Redesigning an antibody against a Duganella histidine kinase

The target, a Duganella histidine kinase or possibly one domain of it: MQTSYSSKRVLIVDDNAQAADVASELLDLCGYQTAVAYGGQQGLQAAASFAPDVILLDLGMPGMDGFQLAAALRARPDFRDVALVAFSAWGDNFTRQRTRAAGFDQHLTKPASLDEIVDTIAAACHA

The starting antibody Fv: VH: DVKLVESGGGLVKPGGSLKLSCAASGFTFTDSSMSWVRQTPEKRLEWVAIILYNTSLKYYSDSVKGRFTISRDNAKNTLYLQMSSLKSEDTAMYYCTRDTREPGSFKKYEYWGQGTSVTVSS VL: DIQMTQSPASLSASVGETVTITCRASGNVYGVLAWYQQKQGKSPQLLVYNANTLADGVPSRFSGSGSGTQYSLKINSLQPEDFGSYYCQHQHFPPRTFGGGTKLEIK

Computed backbone of the complex, before any changes:
Amino acid sequence: MQTSYSSKRVLIVDDNAQAADVASELLDLCGYQTAVAYGGQQGLQAAASFAPDVILLDLGMPGMDGFQLAAALRARPDFRDVALVAFSAWGDNFTRQRTRAAGFDQHLTKPASLDEIVDTIAAACHA
Amino acid sequence: DVKLVESGGGLVKPGGSLKLSCAASGFTFTDSSMSWVRQTPEKRLEWVAIILYNTSLKYYSDSVKGRFTISRDNAKNTLYLQMSSLKSEDTAMYYCTRDTREPGSFKKYEYWGQGTSVTVSS
Amino acid sequence: DIQMTQSPASLSASVGETVTITCRASGNVYGVLAWYQQKQGKSPQLLVYNANTLADGVPSRFSGSGSGTQYSLKINSLQPEDFGSYYCQHQHFPPRTFGGGTKLEIK
Repeated sequence: MQTSYSSKRVLIVDDNAQAADVASELLDLCGYQTAVAYGGQQGLQAAASFAPDVILLDLGMPGMDGFQLAAALRARPDFRDVALVAFSAWGDNFTRQRTRAAGFDQHLTKPASLDEIVDTIAAACHA
Repeated sequence: DVKLVESGGGLVKPGGSLKLSCAASGFTFTDSSMSWVRQTPEKRLEWVAIILYNTSLKYYSDSVKGRFTISRDNAKNTLYLQMSSLKSEDTAMYYCTRDTREPGSFKKYEYWGQGTSVTVSS
Repeated sequence: DIQMTQSPASLSASVGETVTITCRASGNVYGVLAWYQQKQGKSPQLLVYNANTLADGVPSRFSGSGSGTQYSLKINSLQPEDFGSYYCQHQHFPPRTFGGGTKLEIK
């Protein structure tokens, strides 16, 4: 049975609270259910309570960064199937290889239009 | 119980102004984006505007952009539509309605008020 | 901006028949599409959201389907209370435009 792509639950993890809140609200406007976390530790806690289908995850966070959060998530069986999308100012081939090796399903370079974000979430989740 | 009550409609001449209100109760208003939708005498439904719950970003249909302003007062649980430069084409029943943010729900525009009538005629 | 083309504009059918109403979007709406029923003198009532999910209390003889730009509402075994007007609306990024409506009349 094919489900609507817009029925997905999206967690945004970004230490920039304004950016996270705007992204969350725009994705909610497009039909996703959304939650936000403003750091890696909070992101790990939010993943457990919100049960996302996909996490849009900033790499360059203080404390627990995006690579460390991804590793923590992939170490847990309950998040094995969660799609991880890296959202980073760095879009070079080296960074993309690092995110691929770290278990991210997609890499999205900042800044990104809403259409690019929606398309990347769809690609990461596979209907 | 979710309740939405529109008011402020009436008869107005072309070029005139009206301010519509929508009193909301039975839900957490500050967690909901709110919209205005209108129904013309020809029974066409037209989306008018939305104001987002957190950032208060606003979007308008092209037919009202520059003439109408959506706003909200979260302390009063009230949505507004300030209408100016009114045209005969703005004659309609105006409804307020909400976007739901409840966990596990993707329903939008589930709750509608009874509407308030706006007639623009010379 | 996405336009919704709804067809047919009017439809006559008998109780017990099955009818289908269609909406075409001018661009992808990612399944974020709703259907409404409106009885004369009443506000629209949500029937279907996210293309194929019935709103609470909607009888199972209603079903929605579609993806991308093509969507349908099917009403199996029409009942007397099903006659009225039907509208589609995409609920993706604004403007959240409606279809032109379908008036369903008893034959």

The site spans two helical stretches of the target. One sets the acidic Glu25 and Asp28 beside the hydrophobic Leu26, Leu29 and Cys30, and the other carries Leu114, Asp115, Val118 and Asp119. Nearby loops and the strand residue Gln33 border them. Antibody residues are prefixed H: (heavy) or L: (light) and numbered sequentially along each chain, while target residues have no prefix.

All structures and binding changes here are computed, and none has been checked by measurement. Each round mutates the current lead, initially the starting antibody, and is judged against it.

Q: What does H:p.Asn54Asp/L:p.Tyr30Arg/L:p.Arg96Tyr do? H:Asn54 in CDR-H2 hydrogen-bonds through its backbone to Glu25, L:Tyr30 in CDR-L1 does likewise to Ser4, and L:Arg96 in CDR-L3 bonds to the Leu29 backbone.

A: It is predicted to weaken binding greatly. No reliable pose emerges, but an aspartate beside Glu25 plausibly brings charge repulsion.

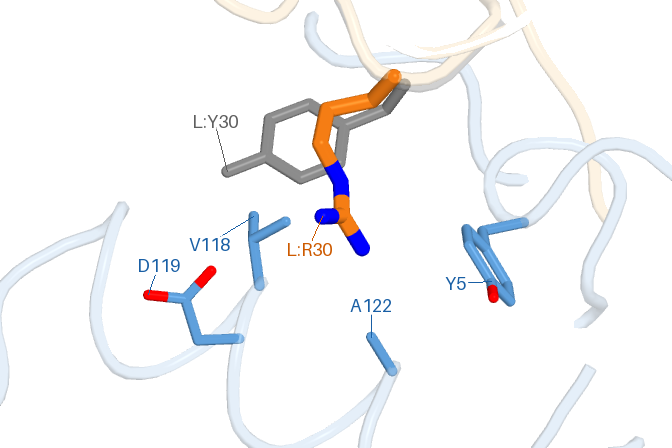
L:p.Tyr30Arg is overlaid on the earlier pose near Tyr5, Val118 and Asp119, with the old side chain gray, the new one orange and target residues blue. Here and below, any dashes link polar atoms that lie close in one sampled model; some don't hold up in repeat predictions, and the text doesn't count them.

Q: What about H:p.Asn54Asp/L:p.Tyr30Thr, which changes the same Glu25 and Ser4 partners but keeps L:Arg96?

A: Predicted binding again falls sharply, with no dependable pose. Losing L:Arg96 is thus not needed for such a drop, though either remaining mutation could be responsible.

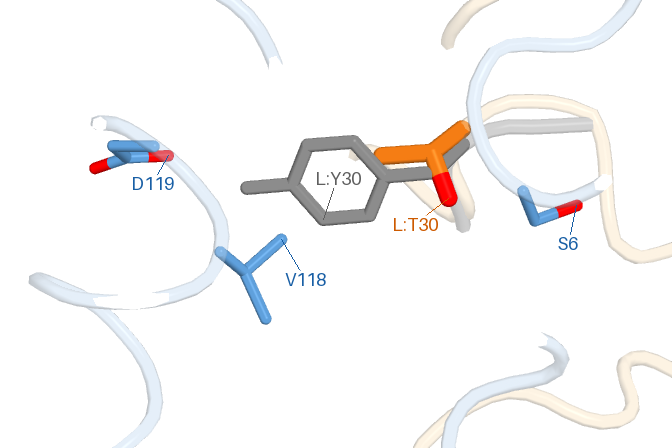
L:p.Tyr30Thr is overlaid on the earlier pose near Ser6, Val118 and Asp119.

Q: How does H:p.Leu52Tyr/H:p.Thr55Ser fare? In CDR-H2, H:Leu52 rests against Glu25 and Leu29, while H:Thr55 touches Val22 and hydrogen-bonds to Glu25.

A: Much weaker binding is predicted, and the pose is uncertain. Tyrosine may crowd the helix, and serine lacks threonine's methyl group for packing.

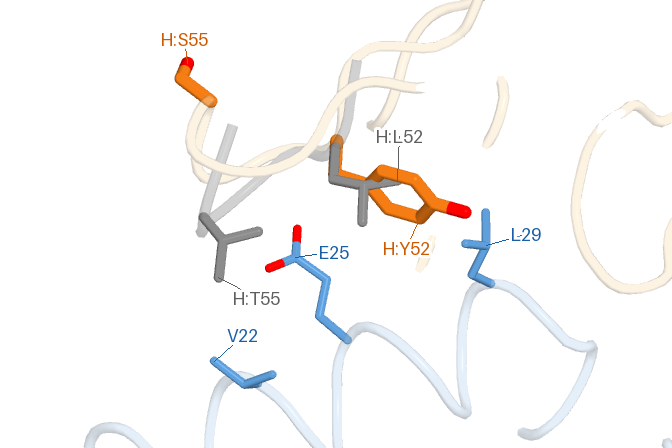
H:p.Leu52Tyr/H:p.Thr55Ser is overlaid on the earlier pose beside Val22, Glu25 and Leu29.

Q: What follows from H:p.Lys108Leu/L:p.Tyr30Ser? H:Lys108 in CDR-H3 hydrogen-bonds to the Asp28 backbone, and L:Tyr30 to Ser4.

A: The pair is predicted to weaken binding. The antibody shifts, the leucine finds no stable partner, and the serine only grazes Tyr5. Leucine's side chain cannot donate lysine's hydrogen bond, which may explain part of the loss.

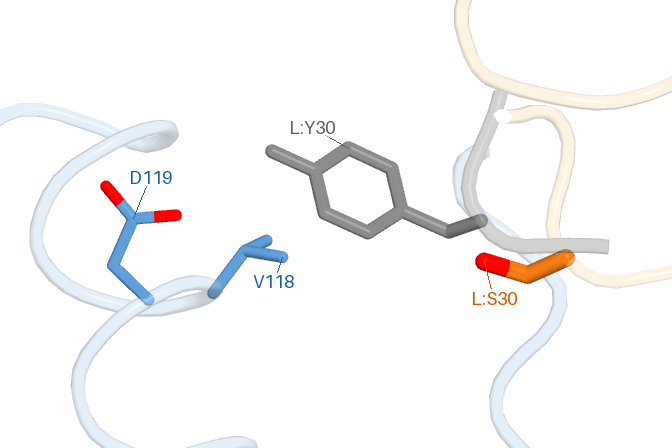
L:p.Tyr30Ser is shown near Val118 and Asp119.

Q: And H:p.Tyr59Phe/L:p.Gln91Met/L:p.Pro94Arg? H:Tyr59 in CDR-H2 and L:Pro94 in CDR-L3 both lie against Leu29, while L:Gln91 brushes Leu29 and Cys30.

A: This is predicted to weaken binding severely, leaving no trustworthy pose. Swapping a rigid proline for a long, charged arginine beside a leucine is one possible cause.

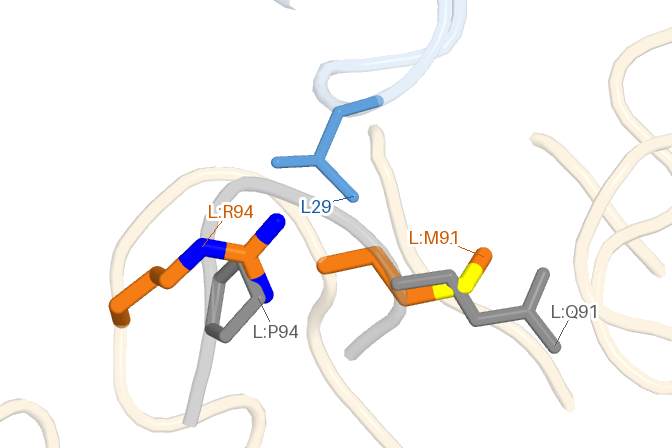
L:p.Pro94Arg/L:p.Gln91Met is overlaid on the earlier pose around Leu29.

Q: What happens with H:p.Ile50Thr/H:p.Leu52Phe? H:Ile50 only skims Leu29, whereas H:Leu52 sits on both Leu29 and Glu25.

A: The prediction is a large loss of binding, without a settled pose. Both aromatic substitutions at H:52 have now fared this way, suggesting limited room, although neither came alone.

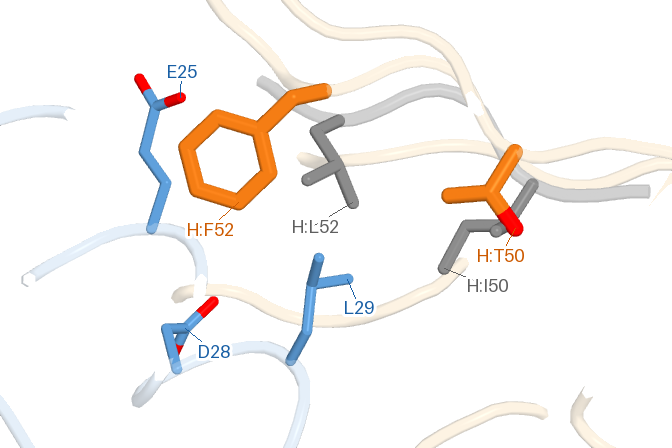
H:p.Leu52Phe/H:p.Ile50Thr is shown with Glu25, Asp28 and Leu29.

Q: What does H:p.Leu52Val/H:p.Phe106Ser/L:p.Gly31Thr bring? H:Leu52 covers Glu25 and Leu29, H:Phe106 in CDR-H3 leans on Ser7 and Gln33, and L:Gly31 grazes Ser4 and Ser6.

A: Binding is predicted to weaken. Valine keeps both contacts and threonine bonds to Ser4, but serine makes little contact. H:Asn54 loses its bond to Glu25 and H:Asp99 comes close to the like-charged Asp28, which may outweigh the new bond.

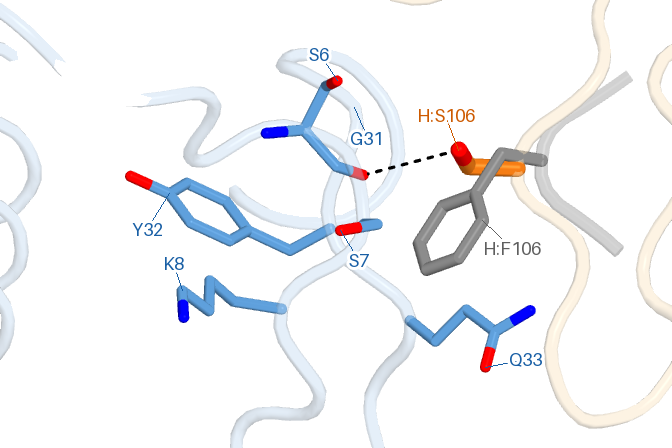
H:p.Phe106Ser is shown near Ser6, Ser7, Gly31 and Gln33.

Q: Both H:Asn54 and H:Thr55 hydrogen-bond to Glu25, so what does H:p.Asn54Ser/H:p.Thr55Gly do?

A: It is predicted to weaken binding substantially, and no pose is convincing. Glycine removes a hydroxyl and adds flexibility, perhaps loosening the loop around Glu25.

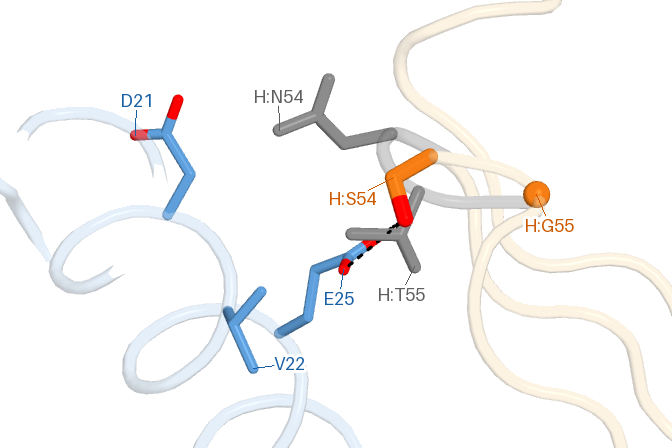
H:p.Thr55Gly/H:p.Asn54Ser is shown beside Asp21, Val22 and Glu25.

Q: How about H:p.Asn54Ser/H:p.Thr55Ser/H:p.Glu102Leu, changing the same two Glu25 partners and a CDR-H3 residue that brushes Gln33?

A: Weaker binding is predicted. H:Ser54 bonds to Glu25 through backbone and side chain, but H:Ser55 and H:Leu102 have no lasting target contact. Losing threonine's packing and hydrogen bonds is a likely cost.

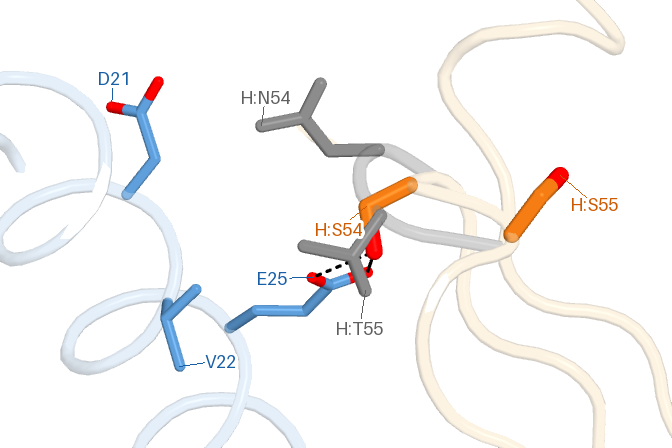
H:p.Asn54Ser/H:p.Thr55Ser is shown beside Asp21, Val22 and Glu25.

Q: What comes of H:p.Tyr53Arg/H:p.Phe106Thr? H:Tyr53 in CDR-H2 lies against Glu25, and H:Phe106 against Ser7 and Gln33.

A: The pair is predicted to strengthen binding and becomes the current lead. Arginine keeps the Glu25 contact and adds a salt bridge to Asp28, threonine still meets Gln33, and H:Asn54 gains another bond to Glu25. Positive charge plausibly suits this acidic patch, though the two mutations' effects cannot be separated.

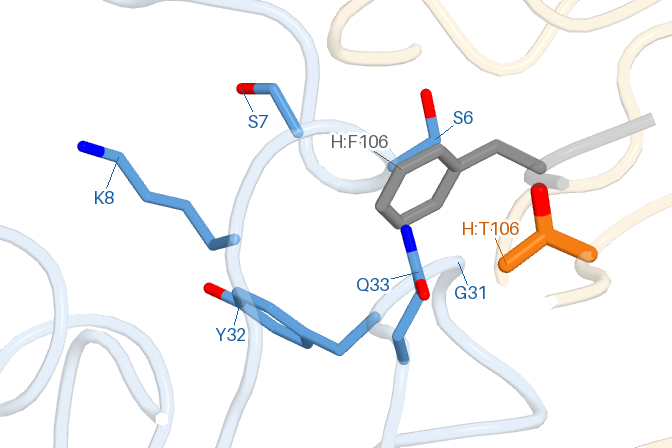
H:p.Phe106Thr is shown near Ser7, Gly31 and Gln33.

Q: What is the effect of H:p.Gly104Thr/L:p.Tyr30Leu? In the current lead, H:Gly104 in CDR-H3 skims Gln33, while L:Tyr30 packs against Tyr5 and shares a backbone hydrogen bond with it.

A: A steep drop in binding is predicted. Both new side chains make only glancing contacts, and two neighbors lose their packing on Tyr5 and Ser6. The tyrosine may help seat the light chain.

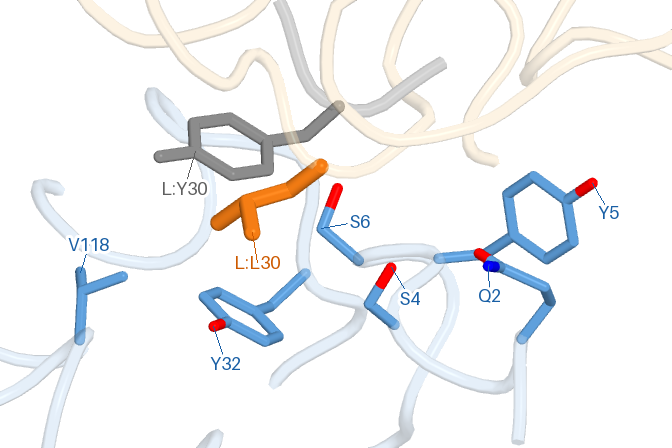
L:p.Tyr30Leu is shown near Ser4, Tyr5 and Val118.

Q: What about L:p.Phe93Lys/L:p.Arg96Trp in CDR-L3? L:Phe93 contacts Leu29, Cys30 and Leu114, and L:Arg96 bonds to the Leu29 backbone.

A: This is predicted to strengthen binding, and both mutations enter the current lead. In a shifted pose, lysine lies along Leu114, Asp115 and Val118 and forms salt bridges with Asp115 and Asp119. Tryptophan packs against Leu29, and H:Tyr59 reaches Leu26 and Leu114. Lysine's hydrocarbon stem and charged tip seem well matched to this mixed surface.

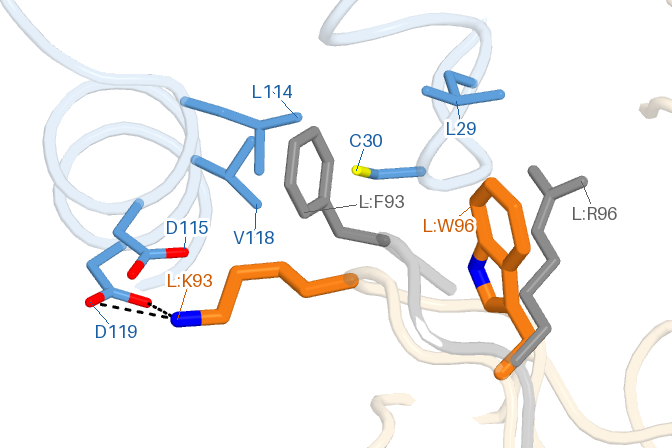
L:p.Phe93Lys/L:p.Arg96Trp is shown near Leu29, Leu114, Asp115 and Asp119, with the old antibody overlaid on the new pose.

Q: How does H:p.Asn54Ser/L:p.Thr53Ser/L:p.Lys93Asp compare? H:Asn54 bonds to Glu25, L:Thr53 in CDR-L2 bonds to the Tyr5 backbone, and L:Lys93 pairs with Asp115 and Asp119.

A: Predicted binding is far weaker. H:Ser54 still bonds to Glu25, but L:Ser53 loses its hydrogen bond and L:Asp93 sits near Asp119. Trading two salt bridges for repulsion is probably the main cost.

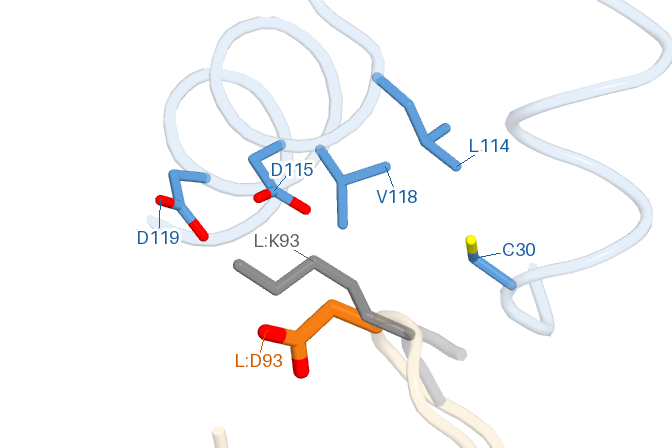
L:p.Lys93Asp is shown near Leu114, Asp115 and Asp119.

Q: What does H:p.Ile50Phe/H:p.Leu52Ile do, given that H:Ile50 grazes Leu29 and H:Leu52 spans Glu25 and Leu29?

A: It is predicted to weaken binding. Phenylalanine takes over the Leu29 contact and isoleucine keeps only Glu25. Although H:Ser33 gains a bond to Glu25, H:Asn54 and H:Thr55 each lose one, suggesting that the repacking displaces the loop.

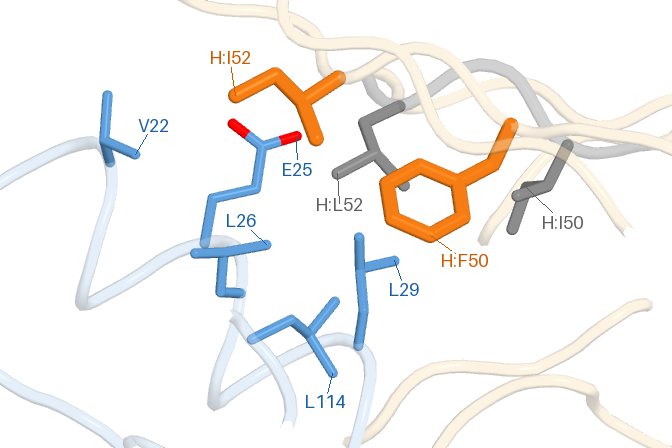
H:p.Leu52Ile/H:p.Ile50Phe is shown with Glu25, Leu26 and Leu29.

Q: And H:p.Ser33Trp/H:p.Arg53Thr/L:p.Trp96Arg? H:Ser33 in CDR-H1 has no steady partner, H:Arg53 now only brushes Glu25, and L:Trp96 rests on Leu29.

A: Stronger binding is predicted, making this the current lead. H:Trp33 hydrogen-bonds to Glu25 and packs across Glu25, Asp28 and Leu29. H:Thr53 bonds to Glu25 through backbone and side chain, although H:Thr55 loses a bond there, and the restored L:Arg96 regains the Leu29 backbone. Tryptophan's broad ring and NH donor may fill unused space, but the three mutations share the credit.

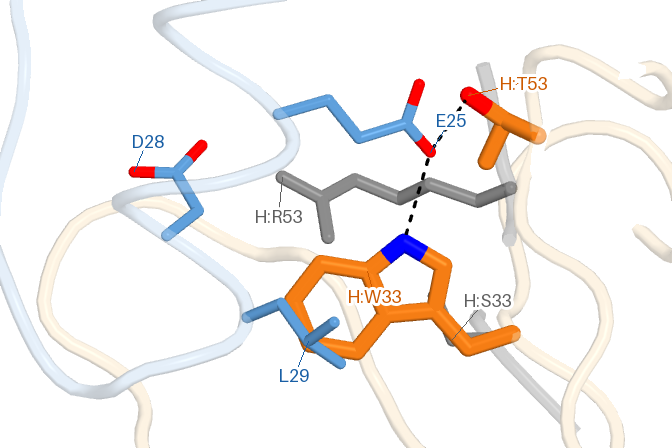
H:p.Ser33Trp/H:p.Arg53Thr is shown with Glu25, Asp28 and Leu29.

Q: What follows from H:p.Arg101Tyr/L:p.Val32Ile? H:Arg101 in CDR-H3 forms salt bridges with Glu25 and Asp28, and L:Val32 in CDR-L1 sits against Gly31.

A: The pair is predicted to weaken binding greatly, and the pose becomes unreliable. A neutral tyrosine cannot offset the two acids, which may be the larger problem.

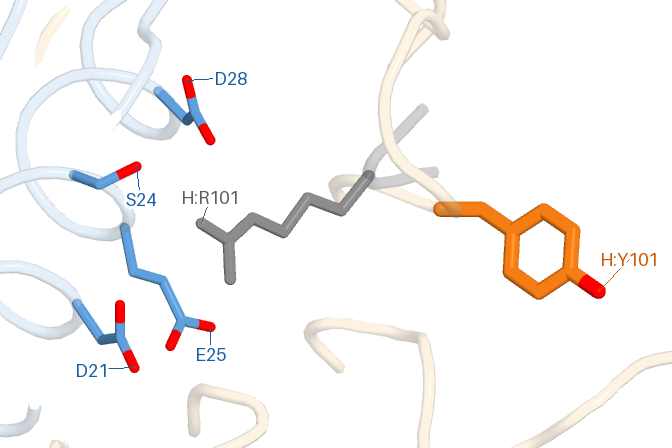
H:p.Arg101Tyr is overlaid on the earlier pose near Asp21, Glu25 and Asp28.

Q: What happens with H:p.Arg101Tyr/L:p.Gln91Glu/L:p.Lys93Tyr? H:Arg101 pairs with Glu25 and Asp28, L:Gln91 skims Leu29 and Cys30, and L:Lys93 pairs with Asp115 and Asp119.

A: A large loss of binding is predicted. Both tyrosines pack against the target, H:Tyr101 also bonds to Asp28, and L:Glu91 stays peripheral. The salt bridges at both positions vanish, however, and L:Tyr30 leaves Ala122 and His126. Aromatic packing apparently cannot replace the charge pairing.

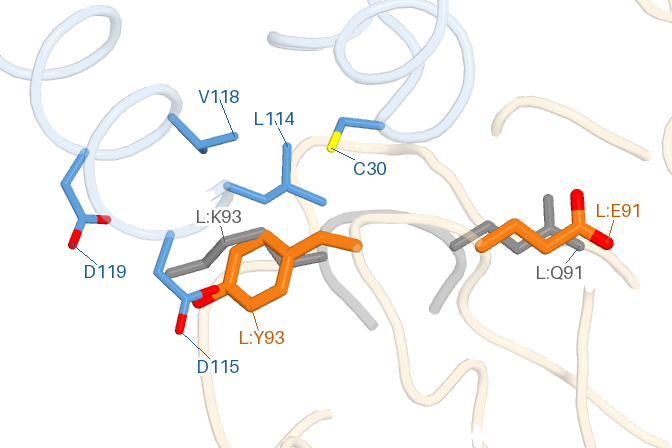
L:p.Lys93Tyr/L:p.Gln91Glu is shown near Cys30, Leu114, Asp115 and Asp119.

The best design overall is the lead that introduced H:Trp33: VH: DVKLVESGGGLVKPGGSLKLSCAASGFTFTDSWMSWVRQTPEKRLEWVAIILTNTSLKYYSDSVKGRFTISRDNAKNTLYLQMSSLKSEDTAMYYCTRDTREPGSTKKYEYWGQGTSVTVSS VL: DIQMTQSPASLSASVGETVTITCRASGNVYGVLAWYQQKQGKSPQLLVYNANTLADGVPSRFSGSGSGTQYSLKINSLQPEDFGSYYCQHQHKPPRTFGGGTKLEIK

It differs from the start by H:p.Ser33Trp/H:p.Tyr53Thr/H:p.Phe106Thr/L:p.Phe93Lys and is predicted to bind much more strongly, with a confidently modelled interface.

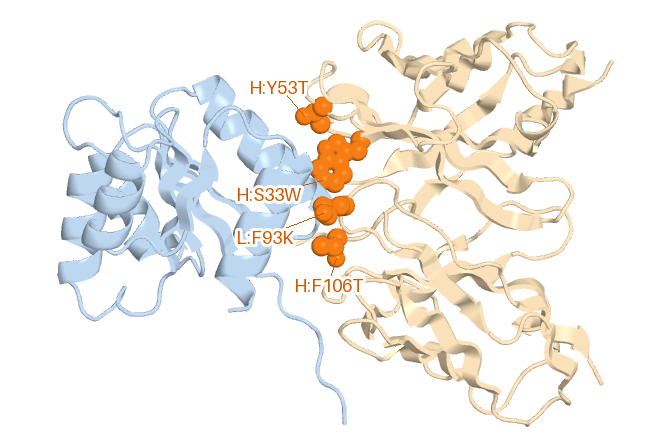
The whole final complex is shown with the target pale blue, the antibody pale orange and side chains that differ from the start as orange spheres.

The predictions favor a positive side chain at each of this target's two acidic patches: H:Arg101 for Glu25 and Asp28, and L:Lys93 for Asp115 and Asp119. Glu25 also takes hydrogen bonds from H:Trp33, H:Thr53 and the H:Asn54 backbone. Leu29 calls for close hydrophobic packing from H:Trp33, H:Leu52, H:Tyr59 and L:Pro94, while L:Arg96 and L:His92 bond to the backbone of Leu29 and Cys30.

The predictions disfavor acids at H:54 or L:93, tyrosine in place of H:Arg101 or L:Lys93, aromatic rings at H:52, smaller residues at H:55 and replacement of L:Tyr30. Every round combines mutations, so these preferences are inferred from patterns across variants.